# Shaping a nanobody against a type II restriction endonuclease

The starting design is a 123-residue nanobody that sets all three of its binding loops, CDR1 to CDR3, against a bacterial type II restriction endonuclease. Every structure and binding outcome here comes from prediction rather than measurement.

Target sequence: MLKQWVSKEYELFSIFEKREFEIIKSKITDLDSFINFAHSFTNRRKARAGKSLELHLSRIFDEFSLKFETQAKTEGKKKPDFLFPGSEEYHAMDESGNFIFQTEKLTMLGSKTTCKDRWRQVLNEADRIPHKHLFTLQEGISDTQIQEMSDENLTLVVPKESVKTFGTFGKTHVLTLENFIKYIKSQQVS

Starting nanobody: DVQLVESGGGLVQPGGSLRLSCAASGFLVYHLGMGWFRQAPGKEREFIGGISVISGTTYYAVSVKGRFTISRDNSKNTLYLQMNSLRPEDTAVYYCAASLNLRITSWSEAEYWGQGTLVTVSS

Backbone model:
């Protein structure tokens, strides 16, 4: 369901951007203008898809009654896309400076429509949470890359339909979105 | 769909050692509360010990404390039970169990089970 809905919306965005490109194409008169347009066009597409993914994930997490915050500040300028249950629990300390909320019940989730080499950016978010999670729609990620992520304490979260596109290691070392939600729900039961 | 497969059971002499493995699929051992149980003939399943979600904090039943060690290897998605100083009363079918809860301490908390592996401690 999520993959189909986000995929359909992503297709609409792609069609819109192709039409915009065709309209602007006739105005490109030199190489520098073309290079600048290509970078801007690609960046707008990535930003638009990223915002749509965050909104869809937020609606899903709300539908399952999960406690979470988007863009919650953790350390300095660091803001994971999602923090479970939220920043209040993340920062809660007693008078001696000891954390009150169990670290094992804190979870962070980044999200990228495609992650390629940029998955390492997630590793620097939420210092209190040693094991990181990244949701992606990218299919066919190589076993070598998934192994690198696992070695860095990062677990990919993917749509169930994407699992079959991975190799033997990937199939056993990714988490479906459904199972990620089950995990969060279980951690949030008192 | 979580599946657990135990291996490493067999015949061992009193005082010997044996390591059991529990290979998981469908979910990551890092995100599971996991544990070992055993069932001797004619008895109910007995909790042996477990490992908590994420932190990997281990805990043990009094009957095995100091002799058995639980560990996990996230890269192999596998849970282990190292059994040392084995006694004839350790003879049982050993089961791996898992749950999404932080810890497993009883049968009712386990959601997933392996098929079991037989350990026989005999001269």
């Amino acid at each position: 369901m999520l993959k189909q809905w986000v995929s359909k919306e992503y297709e609409l965005f792609s069609i819109f951007e192709k039409r915009e490109f065709e309209i602007i194409k006739s105005k490109i008169t030199d190489l520098d203008s073309f290079i600048n347009f290509a970078h801007s066009f690609t960046n707008r597409r990535k930003a638009r898809a990223g915002k749509s993914l965050e909104l869809h994930l937020s609606r899903i997490f709300d539908e399952f009654s999960l406690k979470f915050e988007t863009q919650a500040k953790t350390e300095g300028k660091k803001k994971p896309d999602f923090l479970f249950p939220g920043s209040e629990e993340y920062h809660a300390m007693d008078e001696s400076g000891n954390f009150i909320f169990q670290t094992e019940k804190l979870t962070m989730l980044g999200s990228k429509t495609t992650c390629k080499d940029r998955w390492r950016q997630v590793l620097n978010e939420a210092d209190r949470i040693p094991h990181k999670h990244l949701f992606t729609l990218q299919e066919g990620i190589s076993d070598t890359q998934i192994q690198e992520m696992s070695d860095e304490n990062l677990t990919l979260v993917v749509p169930k339909e994407s699992v079959k596109t991975f190799g033997t290691f990937g199939k056993t070392h990714v988490l479906t979105l459904e199972n990620f939600i089950k995990y969060i729900k279980s951690q949030q039961v008192s | 769909d979580v599946q657990l497969v135990e291996s490493g059971g067999g015949l061992v002499q009193p005082g010997g050692s044996l390591r059991l493995s529990c290979a998981a699929s469908g979910f990551l051992v890092y995100h599971l509360g996991m544990g070992w149980f055993r069932q001797a003939p004619g008895k109910e399943r007995e909790f042996i010990g477990g490992i908590s979600v994420i932190s990997g904090t281990t805990y043990y039943a009094v009957s095995v404390k100091g002799r058995f060690t639980i560990s996990r290897d996230n890269s192999k998605n596998t849970l282990y039970l190292q059994m040392n100083s084995l006694r004839p009363e350790d003879t049982a079918v050993y089961y791996c169990a898992a749950s999404l809860n932080l810890r497993i301490t009883s049968w009712s908390e386990a959601e997933y089970w392996g098929q079991g592996t037989l350990v026989t401690v005999s001269s």

Residues are numbered sequentially along each chain, not by an antibody scheme.

In CDR1, the Gly26 backbone hydrogen-bonds to target Asn179. Phe27 lies against target Leu175 and Asn179, Leu28 against target Thr155 and His173, and Tyr30 against target His131. His31 hydrogen-bonds to target His133 and nestles among target Thr155, Leu175 and Tyr183.

In CDR2, Val53 meets target Tyr183 and Ser55 hydrogen-bonds to target Glu104. In CDR3, Leu100 rests on target Lys182 while its backbone bonds to target Ser186 and Gln187. Asn101 also bonds to target Ser186, and Leu102 touches target Lys105.

## CDR3 and the neighboring loops

The first variant combines Tyr30Phe, Ser55Arg, Leu100Ile and Asn101Phe, and in the model it appears to impair binding. No reliable pose emerges, so its contacts are unknown. The replacements remove the side chains that hydrogen-bond to target Glu104 and Ser186 and put bulkier ones in their place, which may contribute. The starting design remains the running best.

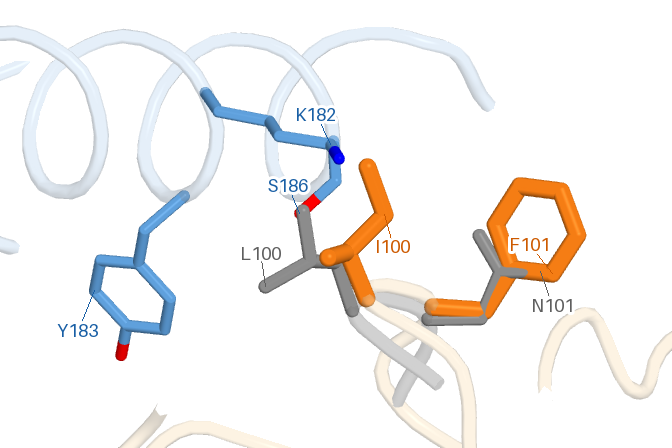
Leu100Ile and Asn101Phe near target Lys182, Tyr183 and Ser186, with old side chains gray, new ones orange and target residues blue. Throughout, dashed lines are the polar contacts of just the one model drawn; the description keeps to bonds found in a majority of the models.

The variant with Phe27Tyr, Leu28Ile, Ser55Gly and Leu100Trp is predicted to bind less avidly than the running best. Its placement is also uncertain. Glycine has no side chain to offer target Glu104, and tryptophan may be too large for leucine's place beside target Lys182, but the four effects cannot be separated.

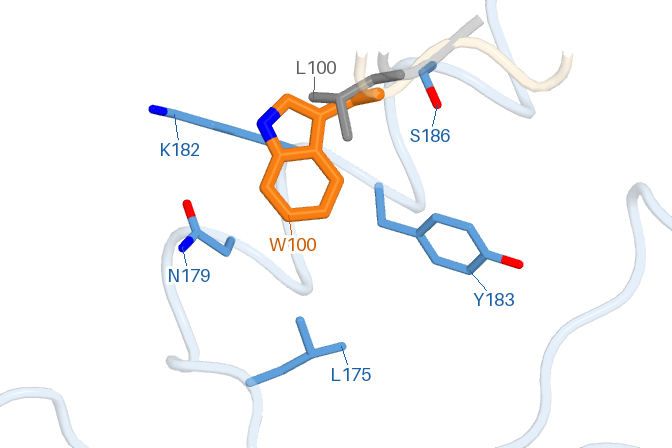
Leu100Trp beside target Asn179, Lys182, Tyr183 and Ser186.

Under Ile54Ala, the interface is predicted to become stronger. Isoleucine at this CDR2 position only grazes target Glu104 and Tyr183, and alanine keeps a faint contact with the tyrosine. No new interaction explains the gain, though a smaller side chain may let the loop settle more easily. Ala54 is carried forward.

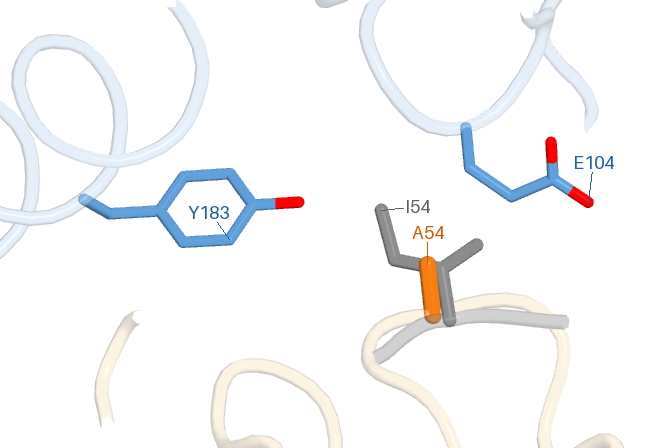
Ile54Ala with target Glu104 and Tyr183.

Modeled next are Leu102Ser and Trp107Pro, both in CDR3, and together they appear to enhance binding. The contacts do not show why. Serine gives up leucine's contact with target Lys105, binder Val53 loosens from target Tyr183, and neither residue at position 107 engages the target steadily. Proline restricts the backbone and might favor a useful loop shape, but it is not tested alone. Both replacements join the running best.

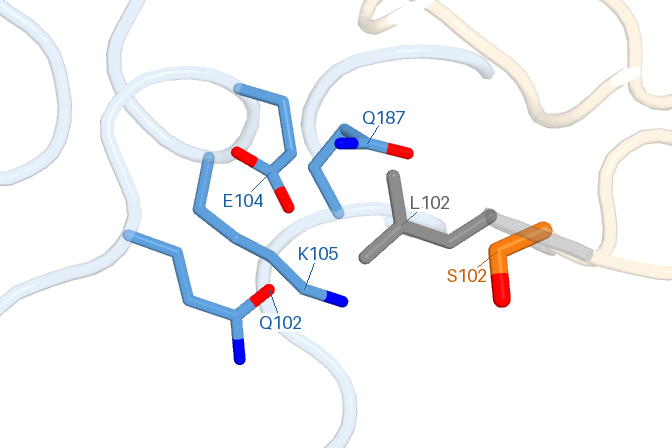
Leu102Ser near target Gln102, Glu104, Lys105 and Gln187.

## CDR1 and the target's histidines

The variant with Tyr30Phe, His31Tyr, Ser52Thr and Arg103Tyr is expected to bind far less avidly than the running best. Phe30 still lies against target His131, while Tyr31 keeps histidine's neighbors and hydrogen-bonds to target His131, His133 and Thr155. Binder positions 52 and 103 make no lasting contact before or after.

Elsewhere, Val53 regains target Tyr183, but Leu28 loses target Thr155, so the larger ring at position 31 may be displacing its neighbor. Extra hydrogen bonds do not by themselves make a better interface, and the variant is set aside.

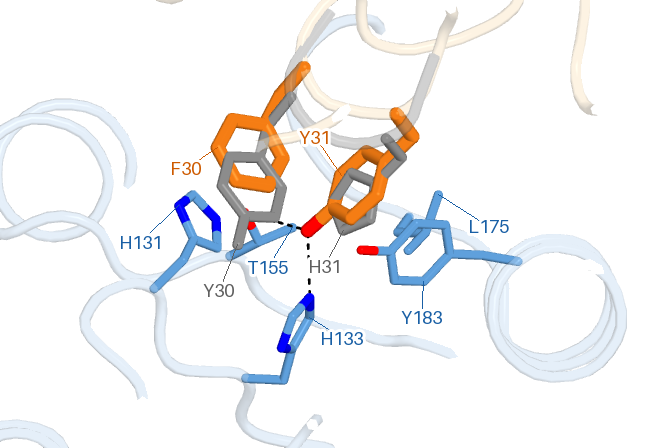
His31Tyr and Tyr30Phe among target His131, His133, Thr155 and Tyr183.

Under Gly26Ala, Leu28His, Tyr30Ala and Ser55Arg, the computed interface becomes much weaker. The model finds no dependable placement. Histidine brings polarity to leucine's site on target Thr155 and His173, and alanine removes the ring that meets target His131. Either could be costly, as could the long arginine near target Glu104.

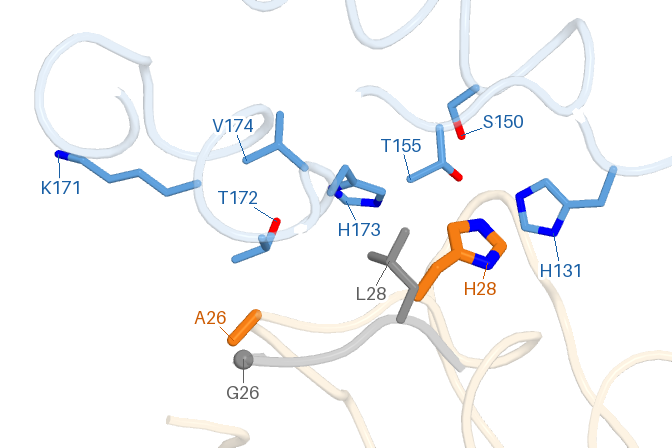
Leu28His and Gly26Ala with target His131, Thr155 and His173.

Leu28Arg is modeled alone, and it appears to impair binding severely. Leucine fits a compact hydrocarbon against target Thr155 and His173, whereas the arginine variant has no trustworthy pose. A long, charged side chain is expensive to withdraw from water, and this site probably offers too little in return. Leu28 stays.

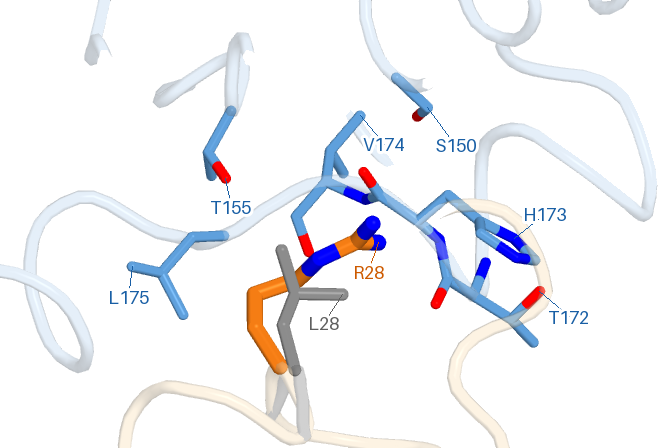
Leu28Arg, laid onto the earlier design's pose, near target Thr155, His173 and Leu175.

The variant with Phe27Leu, Leu28Phe, Tyr30Trp and His31Ala is predicted to bind far less avidly than the running best. It cannot be placed with confidence. Two side chains shrink, two grow, and alanine cannot supply the hydrogen bond to target His133. All four newcomers are hydrophobic, which suggests that a greasy CDR1 is not enough without a matching shape.

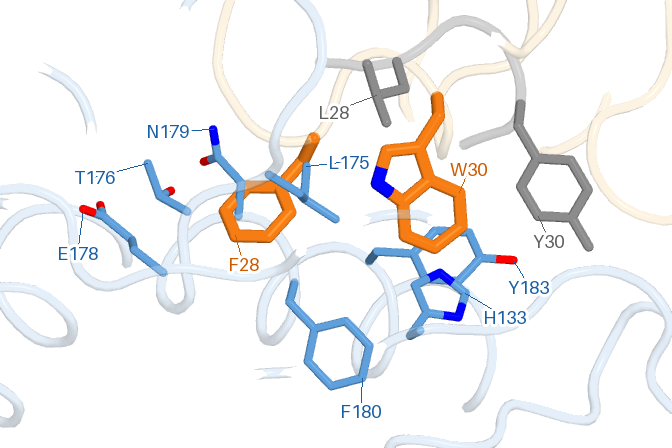
Leu28Phe and Tyr30Trp, laid onto the earlier design's pose, with target His133, Leu175, Asn179 and Tyr183.

Under Tyr30Glu and Leu100Gln, the interface is predicted to become much weaker. In the running best, Tyr30 rests on target His131, while Leu100 only brushes target Lys182 and Ser186. The new contacts cannot be read reliably. Losing the ring seems the likelier cause, since it has the firmer contact, but the pair does not settle this.

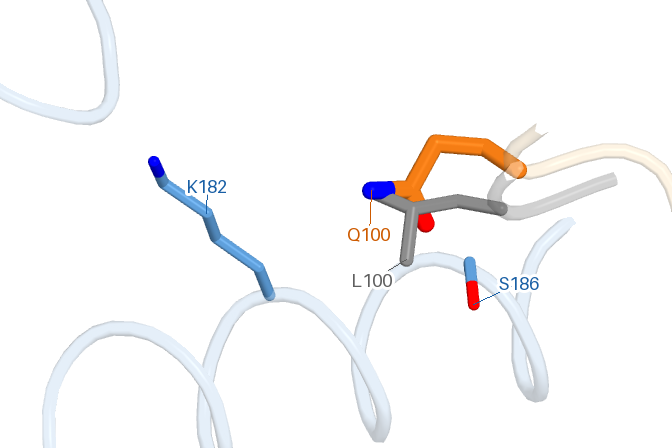
Leu100Gln, laid onto the earlier design's pose, beside target Lys182 and Ser186.

Modeled next is Tyr30Gln, which appears to impair binding greatly. This single replacement is enough to leave the pose in doubt. Glutamine can form hydrogen bonds, as tyrosine can, but has no broad aromatic face to lay against target His131. That face is plausibly part of what the site needs.

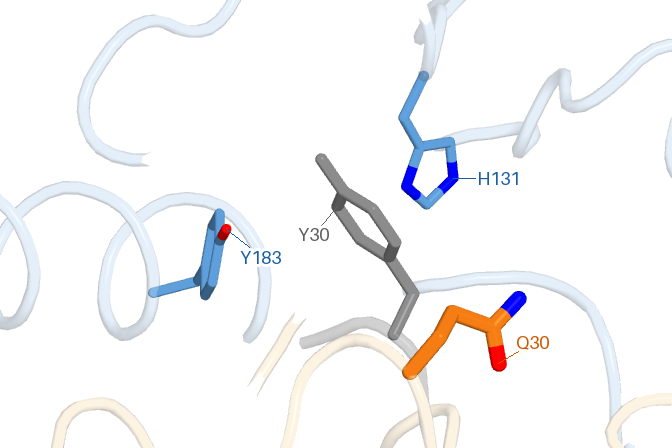
Tyr30Gln with target His131 and Tyr183.

The variant with Tyr30His and His31Tyr is expected to bind far less avidly than the running best. The two neighbors trade places, and no convincing pose results. Because the loop's composition is unchanged, the arrangement seems to matter, with tyrosine facing target His131 and histidine bonding to target His133. The running best keeps its original CDR1.

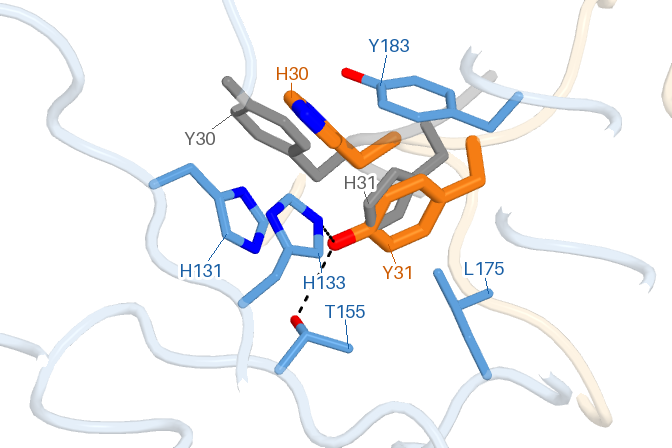
His31Tyr and Tyr30His among target His131, His133, Thr155 and Tyr183.

## Contacts across the three loops

Under Gly26Ala, Val53Ala, Asn101Arg and Ser102Leu, the modeled interface becomes stronger. Leucine returns to position 102 and lies against target Glu104 and Lys105, where serine has no stable contact. Even charged residues have hydrocarbon stems that a leucine can cover. Arg101 brushes target Ser186, which asparagine no longer holds, and Leu100 gains contact with target Tyr183 and a backbone hydrogen bond to target Gln187.

Ala26 trades glycine's backbone bond to target Asn179 for light contact with target Leu175 and Asn179. Ala53 grazes target Glu104 instead of target Tyr183 and Gln187. A better seated CDR3 is a reasonable explanation, although no one replacement can take the credit. All four are carried forward.

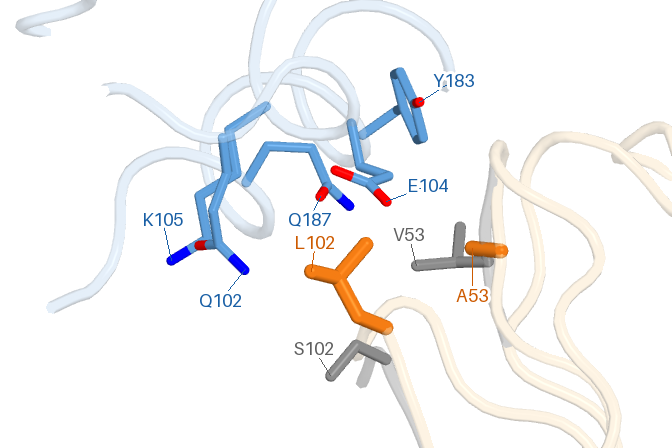
Ser102Leu and Val53Ala near target Glu104, Lys105, Tyr183 and Gln187.

Phe27Leu is modeled by itself, and it appears to impair binding severely. Leucine still meets target Asn179 but loses phenylalanine's contact with target Leu175. Backbone hydrogen bonds also disappear between framework Asn74 and target His173, and between Leu100 and target Gln187. The ring may therefore help seat the whole nanobody, and Phe27 stays.

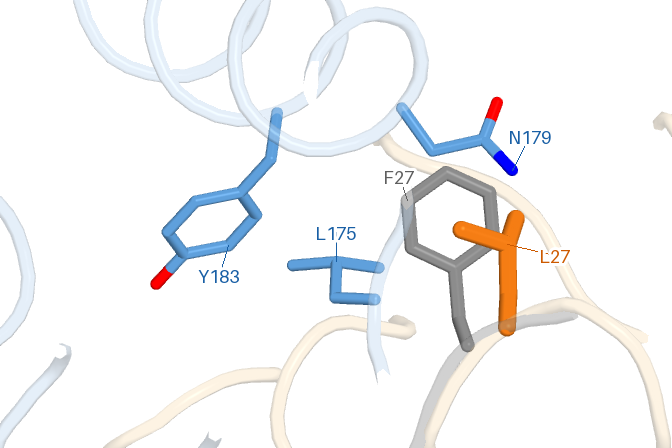
Phe27Leu beside target Leu175, Asn179 and Tyr183.

The variant with Leu100Ile and Leu102Ile is expected to bind less avidly than the running best. Ile100 retains contact with target Lys182, Tyr183 and Ser186, including the backbone bond to the serine, but loses the bond to target Gln187. Ile102 keeps target Lys105 and exchanges target Glu104 for Gln187. Isoleucine branches closer to the backbone than leucine does, which may strain this stretch of CDR3. Both leucines are retained.

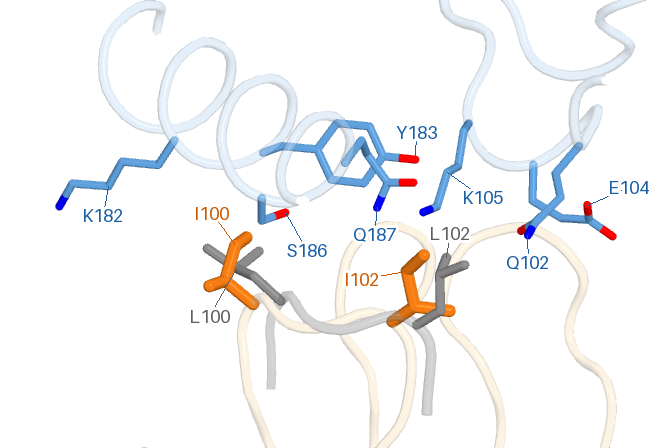
Leu100Ile and Leu102Ile with target Glu104, Lys105, Lys182, Ser186 and Gln187.

Under Leu28Ile and His31Tyr, the interface is predicted to become much weaker. Ile28 keeps target His173 but leaves target Thr155 for Val174 and Leu175. Tyr31 again adds hydrogen bonds to target His131 and Thr155, while Leu100 loses target Tyr183. As in the first Tyr31 variant, position 28 parts from target Thr155. This is consistent with crowding, though isoleucine's own shape could also be responsible.

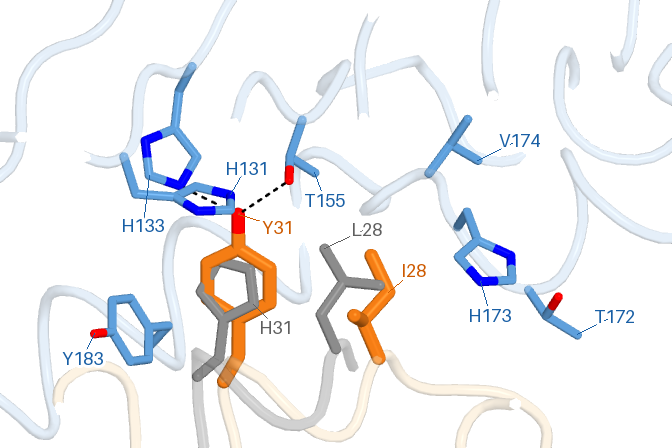
His31Tyr and Leu28Ile among target His131, His133, Thr155, His173 and Val174.

Tyr30Glu and Arg101Leu are modeled together, and they appear to impair binding greatly. No pose is reliable enough to interpret. The replacements remove the ring on target His131 and an arginine that only skims target Ser186. Given the result for Tyr30Gln, the missing ring is the more probable cause. Neither replacement is kept.

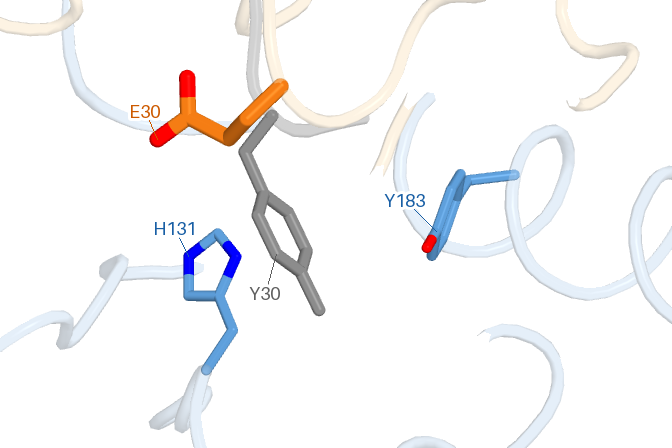
Tyr30Glu with target His131 and Tyr183.

## The interface as a whole

The best design of the series differs from the start by Gly26Ala, Val53Ala, Ile54Ala, Asn101Arg and Trp107Pro. It is predicted to bind far better than the start, and its interface is modeled with confidence.

Final nanobody: DVQLVESGGGLVQPGGSLRLSCAASAFLVYHLGMGWFRQAPGKEREFIGGISAASGTTYYAVSVKGRFTISRDNSKNTLYLQMNSLRPEDTAVYYCAASLRLRITSPSEAEYWGQGTLVTVSS

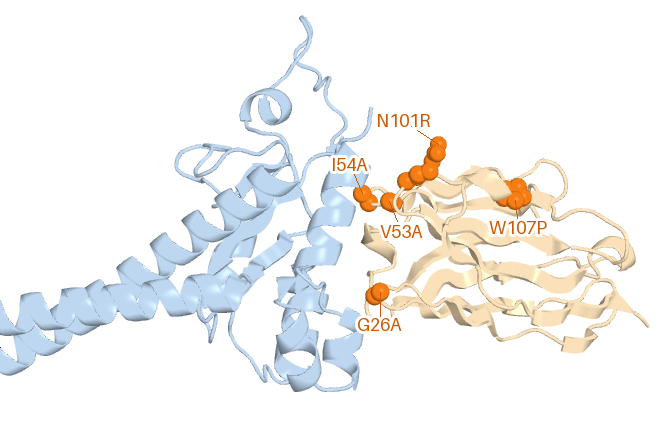
The final complex, with the target pale blue, the binder pale orange and side chains that differ from the start as orange spheres.

The predictions favor a closely fitted CDR1: Phe27 reaching target Leu175 and Asn179, Leu28 against target Thr155 and His173, and Tyr30 on target His131. Single replacements support each of these. A compact His31 bonded to target His133 is also favored, though that evidence comes only from combined replacements.

In CDR3, they favor Leu100 along the target helix from Lys182 to Gln187, with its backbone free to hydrogen-bond. Leu102 suits target Glu104 and Lys105, but one improved variant does without it. In CDR2, alanine is preferred to isoleucine at position 54, where it joins Ser55 against target Glu104. The framework backbone at Asn74 and Ser75 adds hydrogen bonds to target His173.

The predictions argue against arginine at binder position 28 and against losing the ring at 27 or 30. Less directly, they disfavor tyrosine at 31 and the pair of isoleucines in CDR3. On this surface, matching the shape appears to count for more than adding hydrogen bonds.